Designing a minibinder against a Pseudomonas reverse transcriptase domain-containing protein

The target sequence is: MYDQSFNFISVSKVLRKNDFYLRPWLRNPLSKTAEVEAAVARSDDGYESYSFLASSILRGKNVYRVPAFSHELVLRKIDKNLRMAKSLYSPSRDTIVANLRALIAESAQFKIYRLDIKSFYESFTASNVLSAVYGIKGLSPQTKKHIKDIIEHHTLVGGLGIPRGMALSATLSEVVMSSFDSSIKTMAGVYFYSRYVDDIIVITGGGALKTVSG

The 93-residue binder starts as: DDLLTFLLWLFGLQIQLRIVRDTDDRVELEITATREDDEPERRSPTVEVSAERGGRREDTVTRRVPADETQRVAIEFPPGFELRISILEIKRR

Predicted starting complex, target first:
């Protein structure tokens, strides 16, 4: 069973090689240990708010990030716990294109529908996100509580939906969209369904061609 | 044939997009926005439907969908085109 606890060992495992490149001071073992210990302490204290998520404007949208690396480690652990509990799959854009090419090469008659949702992360409601998260049976109560605190704080400070710019929010959107994905895949007449974030492709059979020659 | 129904929650509205007719060269959609209980706020999503080939838009229909109403869109959708359906930001009066 995957360890969802927020202890020193499990939090240490969310460090990445690139962290040491981008943050050279982490190459000092004492500095690395201090950051992991800080992350563990933050997970024990809960997410009081407020200064935790810094925001900026990018192309007219609020984009959120955490300013401290120890906060980033906690968010990575939350995200990892969620991914492991839900077993999410999201094909790359290249894989989606390859699958489309194979279908088109078969010369079948079909219709292509593309759905896109502007302000994708802002379009979710906190209640729908939390309902989906709390319905995940294998997700630890501590992880669920962290997600709840993050979403409720985001709403409290005037944020819409879920905070754009975070890996956790991308995973949350996949969790919420999984039932939507399943419903489309099971509709009669749908030959192909794929979604990459807010970009949805549905292919159905075309209408019958009727030609009468007298 | 009812081939596709999309059900989404956007900004406190339940939005249903239904493909109600799908022929060789035409598609018809019904778009319904239902207000959440106990909130009198007026919101009207805008849905943009276009037929595209090679990334270029050839024909575009835009509908503002008031809460608790259904709007219908019909658009030419010939073979070789893609139908793009975009749900846009809600505008206040």
């Amino acid at each position: 069973m995957y360890d969802q606890s927020f202890n020193f060992i499990s939090v240490s495992k969310v460090l990445r090689k690139n962290d040491f490149y981008l943050r050279p001071w982490l190459r000092n073992p004492l500095s690395k240990t201090a950051e992991v210990e800080a992350a563990v302490a933050r997970s024990d204290d809960g997410y009081e708010s407020y200064s935790f998520l810094a925001s900026s404007i990018l192309r007219g949208k609020n984009v959120y990030r955490v300013p401290a690396f120890s906060h980033e480690l906690v968010l990575r652990k939350i995200d990892k716990n969620l991914r492991m509990a839900k077993s999410l799959y999201s094909p790359s854009r290249d894989t989606i294109v390859a699958n489309l090419r194979a279908l088109i090469a078969e010369s079948a008659q079909f219709k292509i529908y593309r759905l896109d949702i502007k302000s994708f992360y802002e379009s979710f409601t906190a209640s729908n996100v939390l309902s989906a998260v709390y319905g995940i049976k294998g997700l630890s109560p501590q992880t669920k509580k962290h997600i709840k605190d993050i979403i409720e704080h985001h709403t409290l400070v005037g944020g819409l939906g879920i905070p754009r710019g975070m890996a956790l929010s991308a995973t949350l959107s996949e969790v919420v969209m999984s039932s939507f994905d399943s419903s489309i895949k099971t509709m009669a007449g749908v030959y192909f369904y794929s979604r990459y974030v807010d970009d949805i492709i549905v292919i159905t059979g075309g209408g019958a061609l009727k030609t009468v020659s007298g | 044939d009812d081939l596709l129904t999309f059900l989404l929650w956007l900004f406190g509205l339940q939005i249903q997009l239904r493909i109600v007719r799908d022929t060789d060269d035409r598609v018809e959609l019904e778009i319904t926005a239902t207000r959440e209980d106990d909130e009198p706020e007026r919101r009207s999503p805008t849905v943009e439907v276009s037929a595209e080939r090679g990334g270029r838009r050839e024909d575009t229909v835009t509908r503002r969908v008031p809460a608790d109403e259904t709007q219908r869109v019909a658009i030419e959708f010939p073979p070789g085109f893609e139908l793009r359906i975009s749900i846009l930001e809600i505008k206040r009066r």

The site centers on a target strand running from K111 to I117, flanked by helices bearing E122, S123, F180 and I184. The binder's seventh strand pairs with that strand through backbone hydrogen bonds, while its first strand lays nonpolar side chains alongside. Mutations are always the binder's, and residues numbered above 100 are always the target's. Nothing here is measured in a lab: every structure and outcome is computed.

Each variant is made from the running best, initially the starting design, and compared with it.

1. Problem: Assume F11N is introduced. Is binding predicted to drop? Solution: Yes, it is predicted to drop. The binder's loop residue F11 rests against target E122 and S123, whereas the asparagine variant cannot be placed reliably. A small polar amide probably makes a poor substitute for the broad ring. The starting design stays.

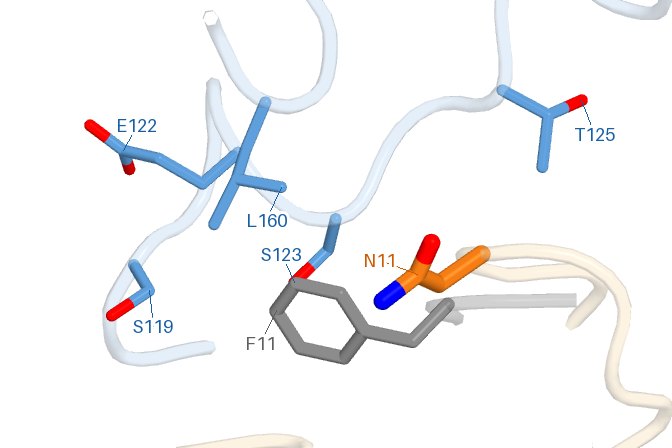
F11N near target E122 and S123, with the old side chain gray, the new one orange and target residues blue. The close-ups each come from a single predicted structure, whose polar contacts are dashed; the discussion ignores those that don't recur across predictions.

2. Problem: Is the predicted effect of L8V on affinity enhancing, neutral or detrimental? Solution: Strongly detrimental. L8, in the first strand, leans on target F180, and with valine no dependable complex emerges. The shorter side chain may fail to reach that ring. The mutation is dropped.

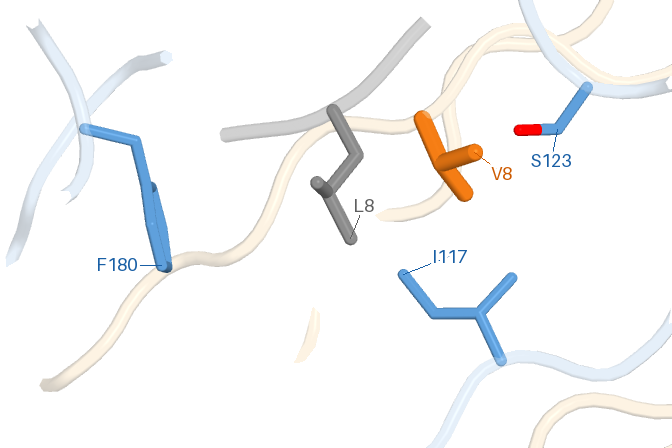
L8V with target I117, S123 and F180.

3. Problem: Does T5V help or harm predicted binding? Solution: It helps. Threonine and valine alike only graze target I184 and M187, although binder L8 now also meets target M177. Replacing a hydroxyl with a methyl may suit these nonpolar neighbors or steady the first strand. T5V joins the running best.

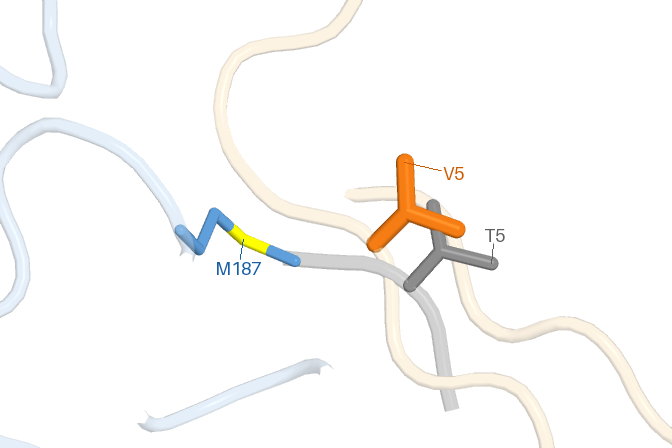
T5V beside target M187.

4. Problem: Is L83V expected to let the binder engage more strongly? Solution: No, less strongly. In the seventh strand, valine keeps leucine's backbone hydrogen bonds to target I112 and R114 and its contact with Y113, and even adds K111. These contacts do not explain the decline. L83 is retained.

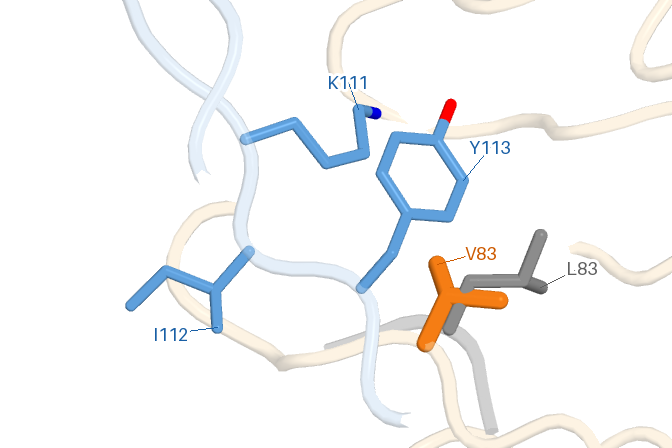
L83V with target K111, I112 and Y113.

5. Problem: Suppose L10R is made. Is binding predicted to weaken? Solution: No, it is predicted to stay about level. L10, in the first strand, touches target I117 and S123. Arginine gives up I117 but reaches F124 and hydrogen-bonds to S123. Binder G12 gains a backbone hydrogen bond to T125, while L8 loses M177. Gains and losses seem to cancel, and the running best is unchanged.

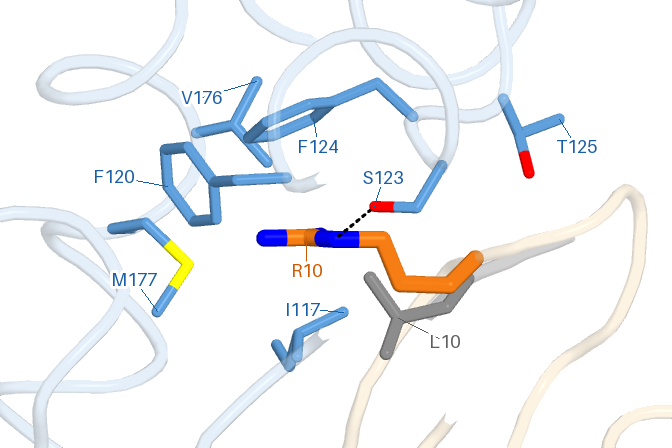
L10R among target I117, S123, F124 and T125.

6. Problem: Classify L7F with I87H: is the predicted effect enhancing, neutral or detrimental? Solution: Strongly detrimental. Binder L7 only brushes target F180, while I87 sits against L115 and pairs its backbone with D116 and K118. The variant has no trustworthy placement. A polar histidine may fit poorly beside L115, but either mutation could be responsible, and neither is kept.

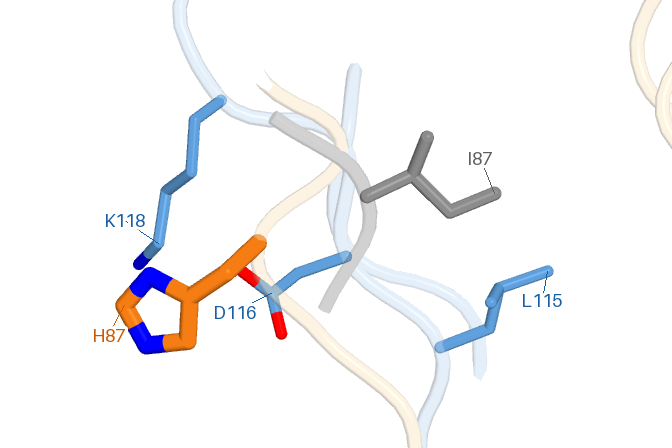
I87H near target L115, D116 and K118, with the variant laid onto the earlier design's pose.

7. Problem: Put plainly, do F77I and L83Y together help or harm predicted binding? Solution: They harm it greatly. The binder's loop residue F77 covers target K111 and Y113, and L83 also touches Y113. After both swaps, the binding position becomes uncertain. Removing one ring and adding another may spoil the fit around Y113, though their effects cannot be separated. Both are discarded.

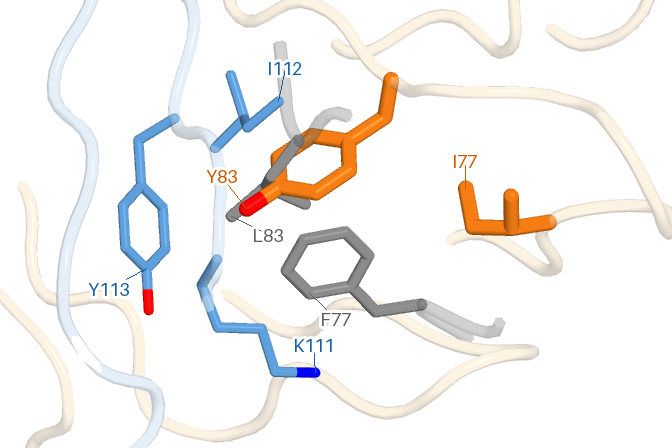
L83Y and F77I with target K111, I112 and Y113.

8. Problem: Is L7P predicted to make the binder engage more strongly? Solution: Yes, much more strongly. Where leucine barely reaches target F180, proline settles against it. Binder R84 also gains contact with R114, while L8 loses M177. Proline often disrupts strands, but here its rigid ring may hold the backbone in a shape that suits F180. L7P joins T5V in the running best.

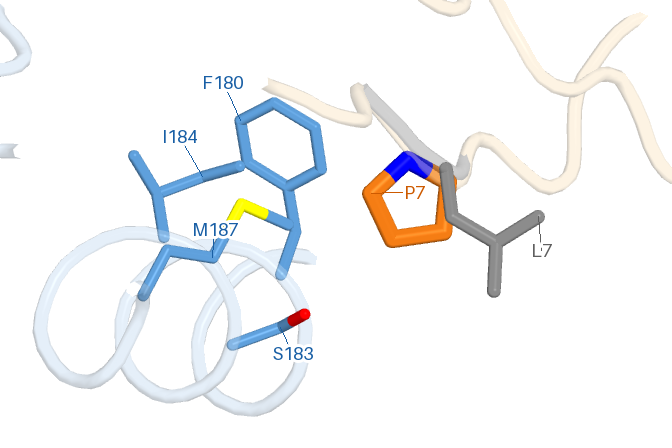
L7P with target F180, S183, I184 and M187.

9. Problem: Assume I87D is introduced. Is binding predicted to drop? Solution: Yes, a steep drop is predicted. Isoleucine's contact with target L115 and backbone pairing with D116 and K118 vanish, and aspartate finds no lasting partner. The binder shifts, pulling T23 off K111 and F77 off K111 and Y113. A negative charge is probably unwelcome beside nonpolar L115 and acidic D116. I87 stays.

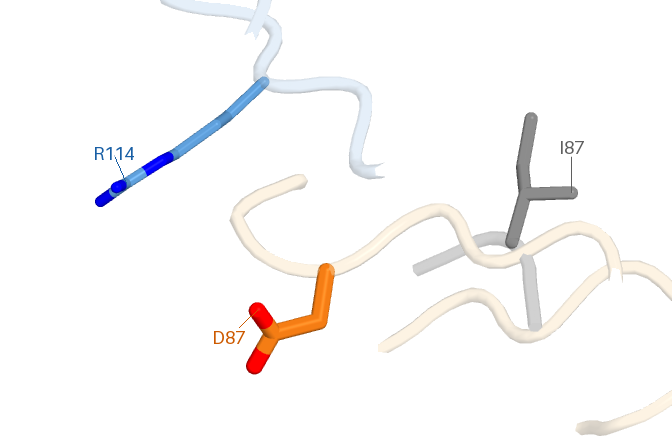
I87D near target R114, with the old binder laid onto the new pose.

10. Problem: Are P7M and F11M together predicted to be enhancing, neutral or detrimental? Solution: Strongly detrimental. M7 only skims target F180, undoing proline's closer fit, while M11 keeps phenylalanine's contact and backbone hydrogen bond with S123. Binder L4 also loses target V202. Losing the proline is a plausible cause, but F11M may contribute. Neither is carried forward.

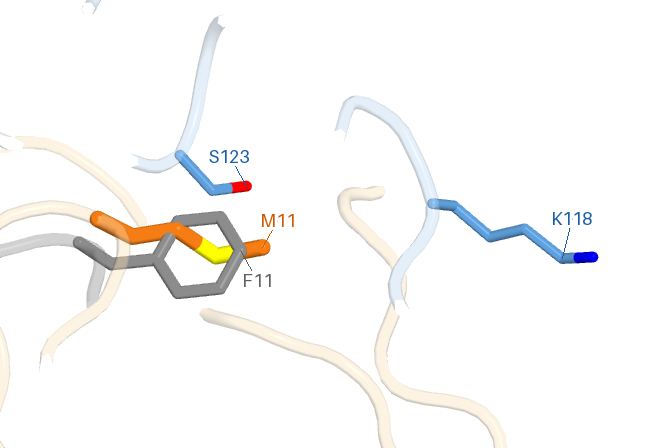
F11M with target K118 and S123.

11. Problem: Do L4V and I85Q together help or harm predicted binding? Solution: They harm it severely. In the first strand, L4 spans target Y113, M187 and V202, while valine reaches only Y113. In the seventh, glutamine loses I85's contact with L115 and backbone pairing with R114 and D116, and the binder moves. Both mutations reduce nonpolar contact, so the cause may be shared. The pair is rejected.

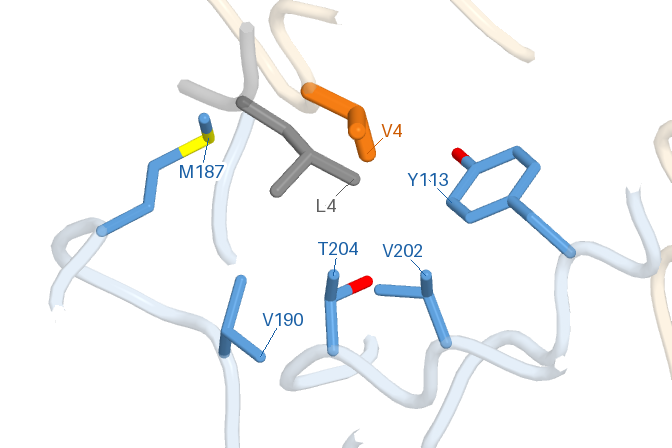
L4V with target Y113, M187 and V202.

12. Problem: Is F11I expected to let the binder engage more strongly? Solution: No, far less strongly. Isoleucine preserves the contact and backbone hydrogen bond with target S123. Elsewhere, binder L10 loses F124, R43 loses its hydrogen bond to the E122 backbone, and L4 trades V202 for L209. The ring may help position its neighbors in a way that nonpolar character alone cannot. F11 remains.

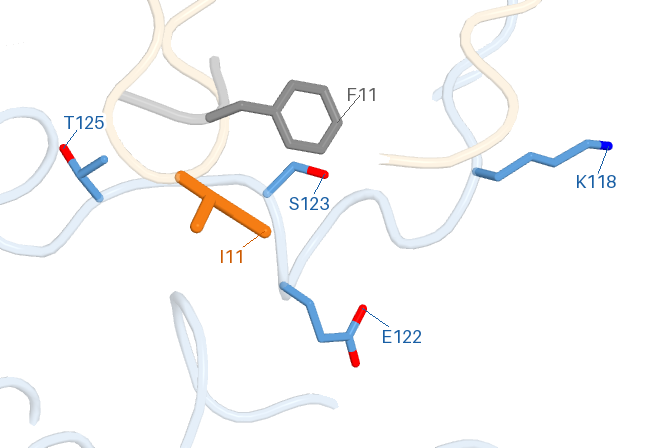
F11I near target E122, S123 and T125.

13. Problem: Suppose L8F and I85H are introduced. Is binding predicted to drop? Solution: Yes, it is predicted to fall sharply. F8 meets target I117 instead of F180, and H85 meets I112 instead of L115, losing its backbone bonds to R114 and D116. Binder residue 86 now pairs with I112, suggesting that the strand has slipped out of register. Either ring might force the move, and both are dropped.

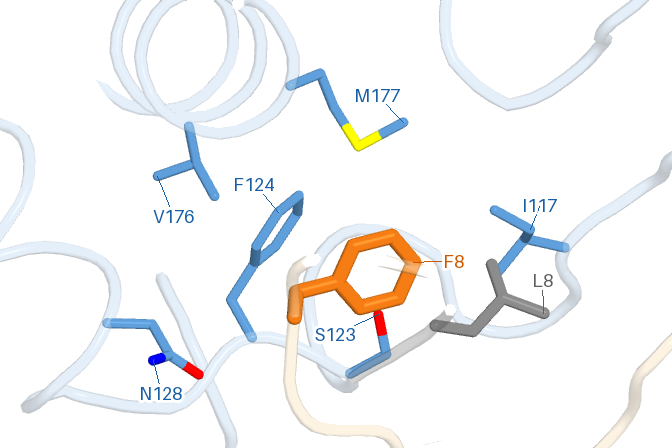
L8F near target I117, S123 and F124, with the old binder laid onto the new pose.

14. Problem: Classify the predicted effect of L4I with R43L: enhancing, neutral or detrimental? Solution: Strongly detrimental. I4 keeps target Y113 and gains T204, but loses M187 and V202. In a binder loop, leucine cannot make R43's hydrogen bond to the E122 backbone. Binder F6 also leaves F180. Either mutation could underlie the loss, and the running best stands.

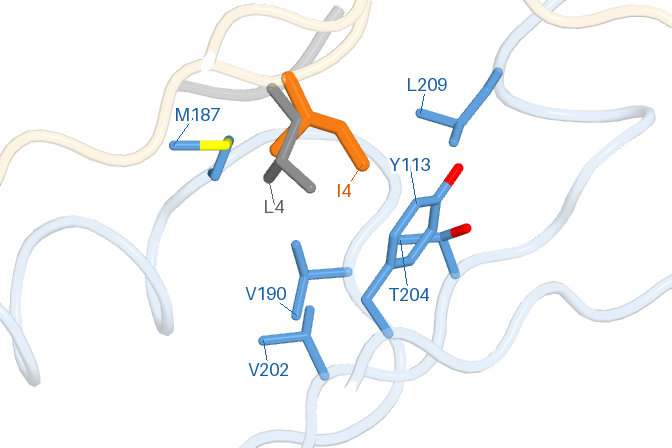
L4I with target Y113, M187, V202 and T204.

15. Problem: Does L10S with R43L help or harm predicted binding? Solution: It harms it greatly. L10 touches target I117, S123 and F124, whereas little serine hardly reaches S123. The hydrogen bond to E122 again disappears, as does binder F6's contact with F180. R43L is a suspect in both its variants, but is never tested alone. Neither mutation is kept.

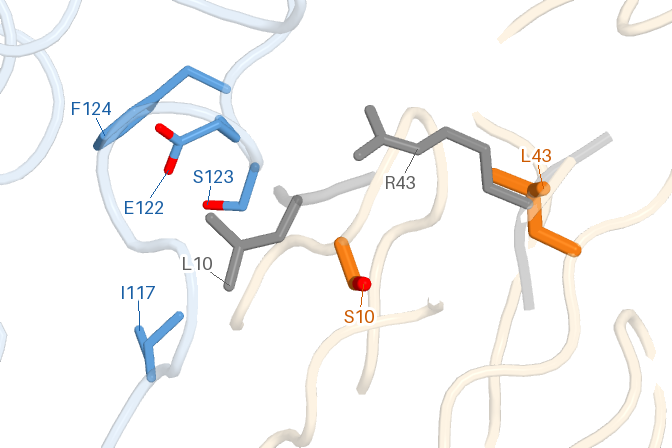
L10S and R43L with target I117, E122, S123 and F124.

16. Problem: Is D22H predicted to make the binder engage more strongly? Solution: No, much less strongly. D22, in the second strand, forms a salt bridge with target K111. Histidine still touches that lysine but lacks the negative charge, which probably explains much of the loss. Binder L4 and R43 also lose their holds on V202 and E122, respectively. D22 stays.

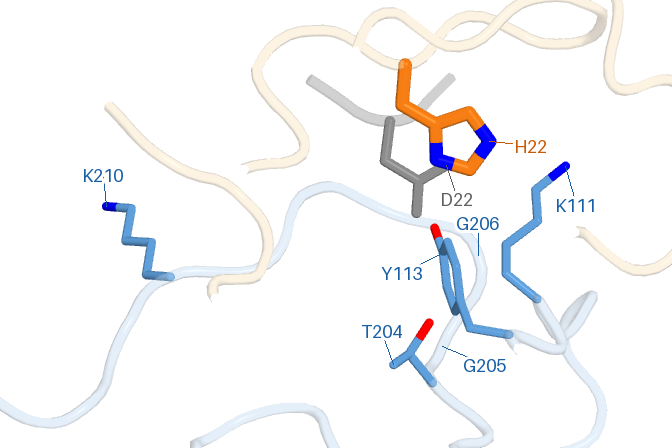
D22H near target K111 and Y113.

17. Problem: Assume S86T and L88E are introduced. Is binding predicted to drop? Solution: No, it is predicted to rise. Threonine trades serine's hydrogen bond to target D116 for contact with K118, which glutamate touches just as leucine does. Binder L8 also gains L115. Threonine favors strands and glutamate may complement the lysine's charge, although no salt bridge appears and neither mutation is tested alone. Both enter the running best.

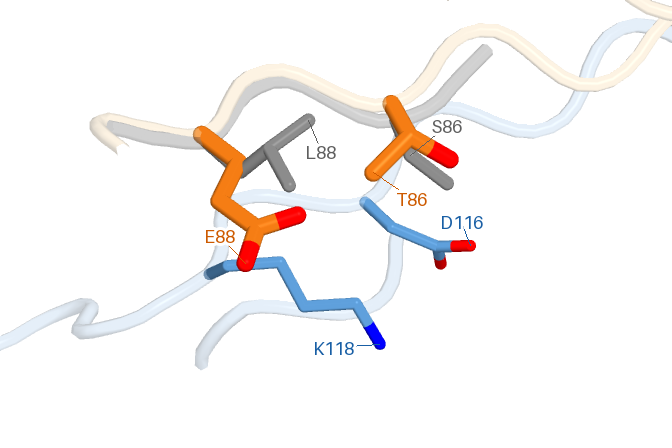
S86T and L88E with target D116 and K118.

The best design overall carries T5V, L7P, S86T and L88E. Its modelled interface is confident, and it is predicted to bind far better than the start.

Its sequence is: DDLLVFPLWLFGLQIQLRIVRDTDDRVELEITATREDDEPERRSPTVEVSAERGGRREDTVTRRVPADETQRVAIEFPPGFELRITIEEIKRR

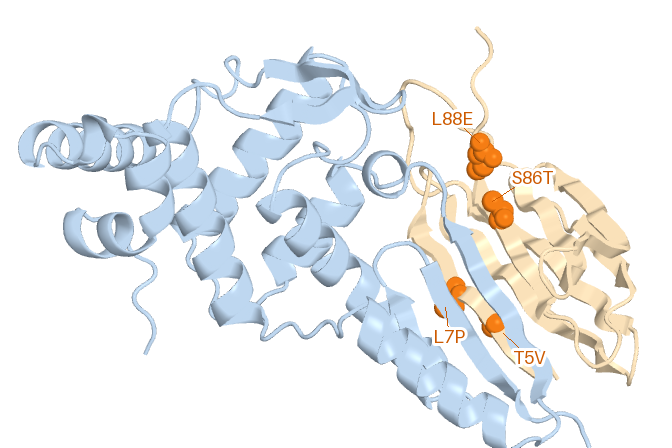
The whole final complex, with the target pale blue, the binder pale orange and side chains that differ from the start as orange spheres.

Against this target, the predictions favor a binder strand paired along target I112 to K118, with binder L83 against Y113 and nonpolar I85 and I87 against L115. Beside it, they favor a greasy first strand: L4 reaching target Y113 and V202, F6 against L115, F180 and I184, valine at position 5, and a rigid P7 and full-length L8 against F180. Binder position 10 accepts a long side chain, either leucine or arginine.

Around the edges, the predictions favor aromatic F11 by target S123, acidic D22 facing K111, and the T86 and E88 pair by K118. Keeping binder F77 and R43 looks prudent, though neither is changed alone. They disfavor shortening leucines 8 and 83, replacing the ring at 11, removing the charge at 22 and placing an acid at 87. On the less certain evidence of paired mutations, they also disfavor polar side chains at 85 and substitutes for leucine at 4.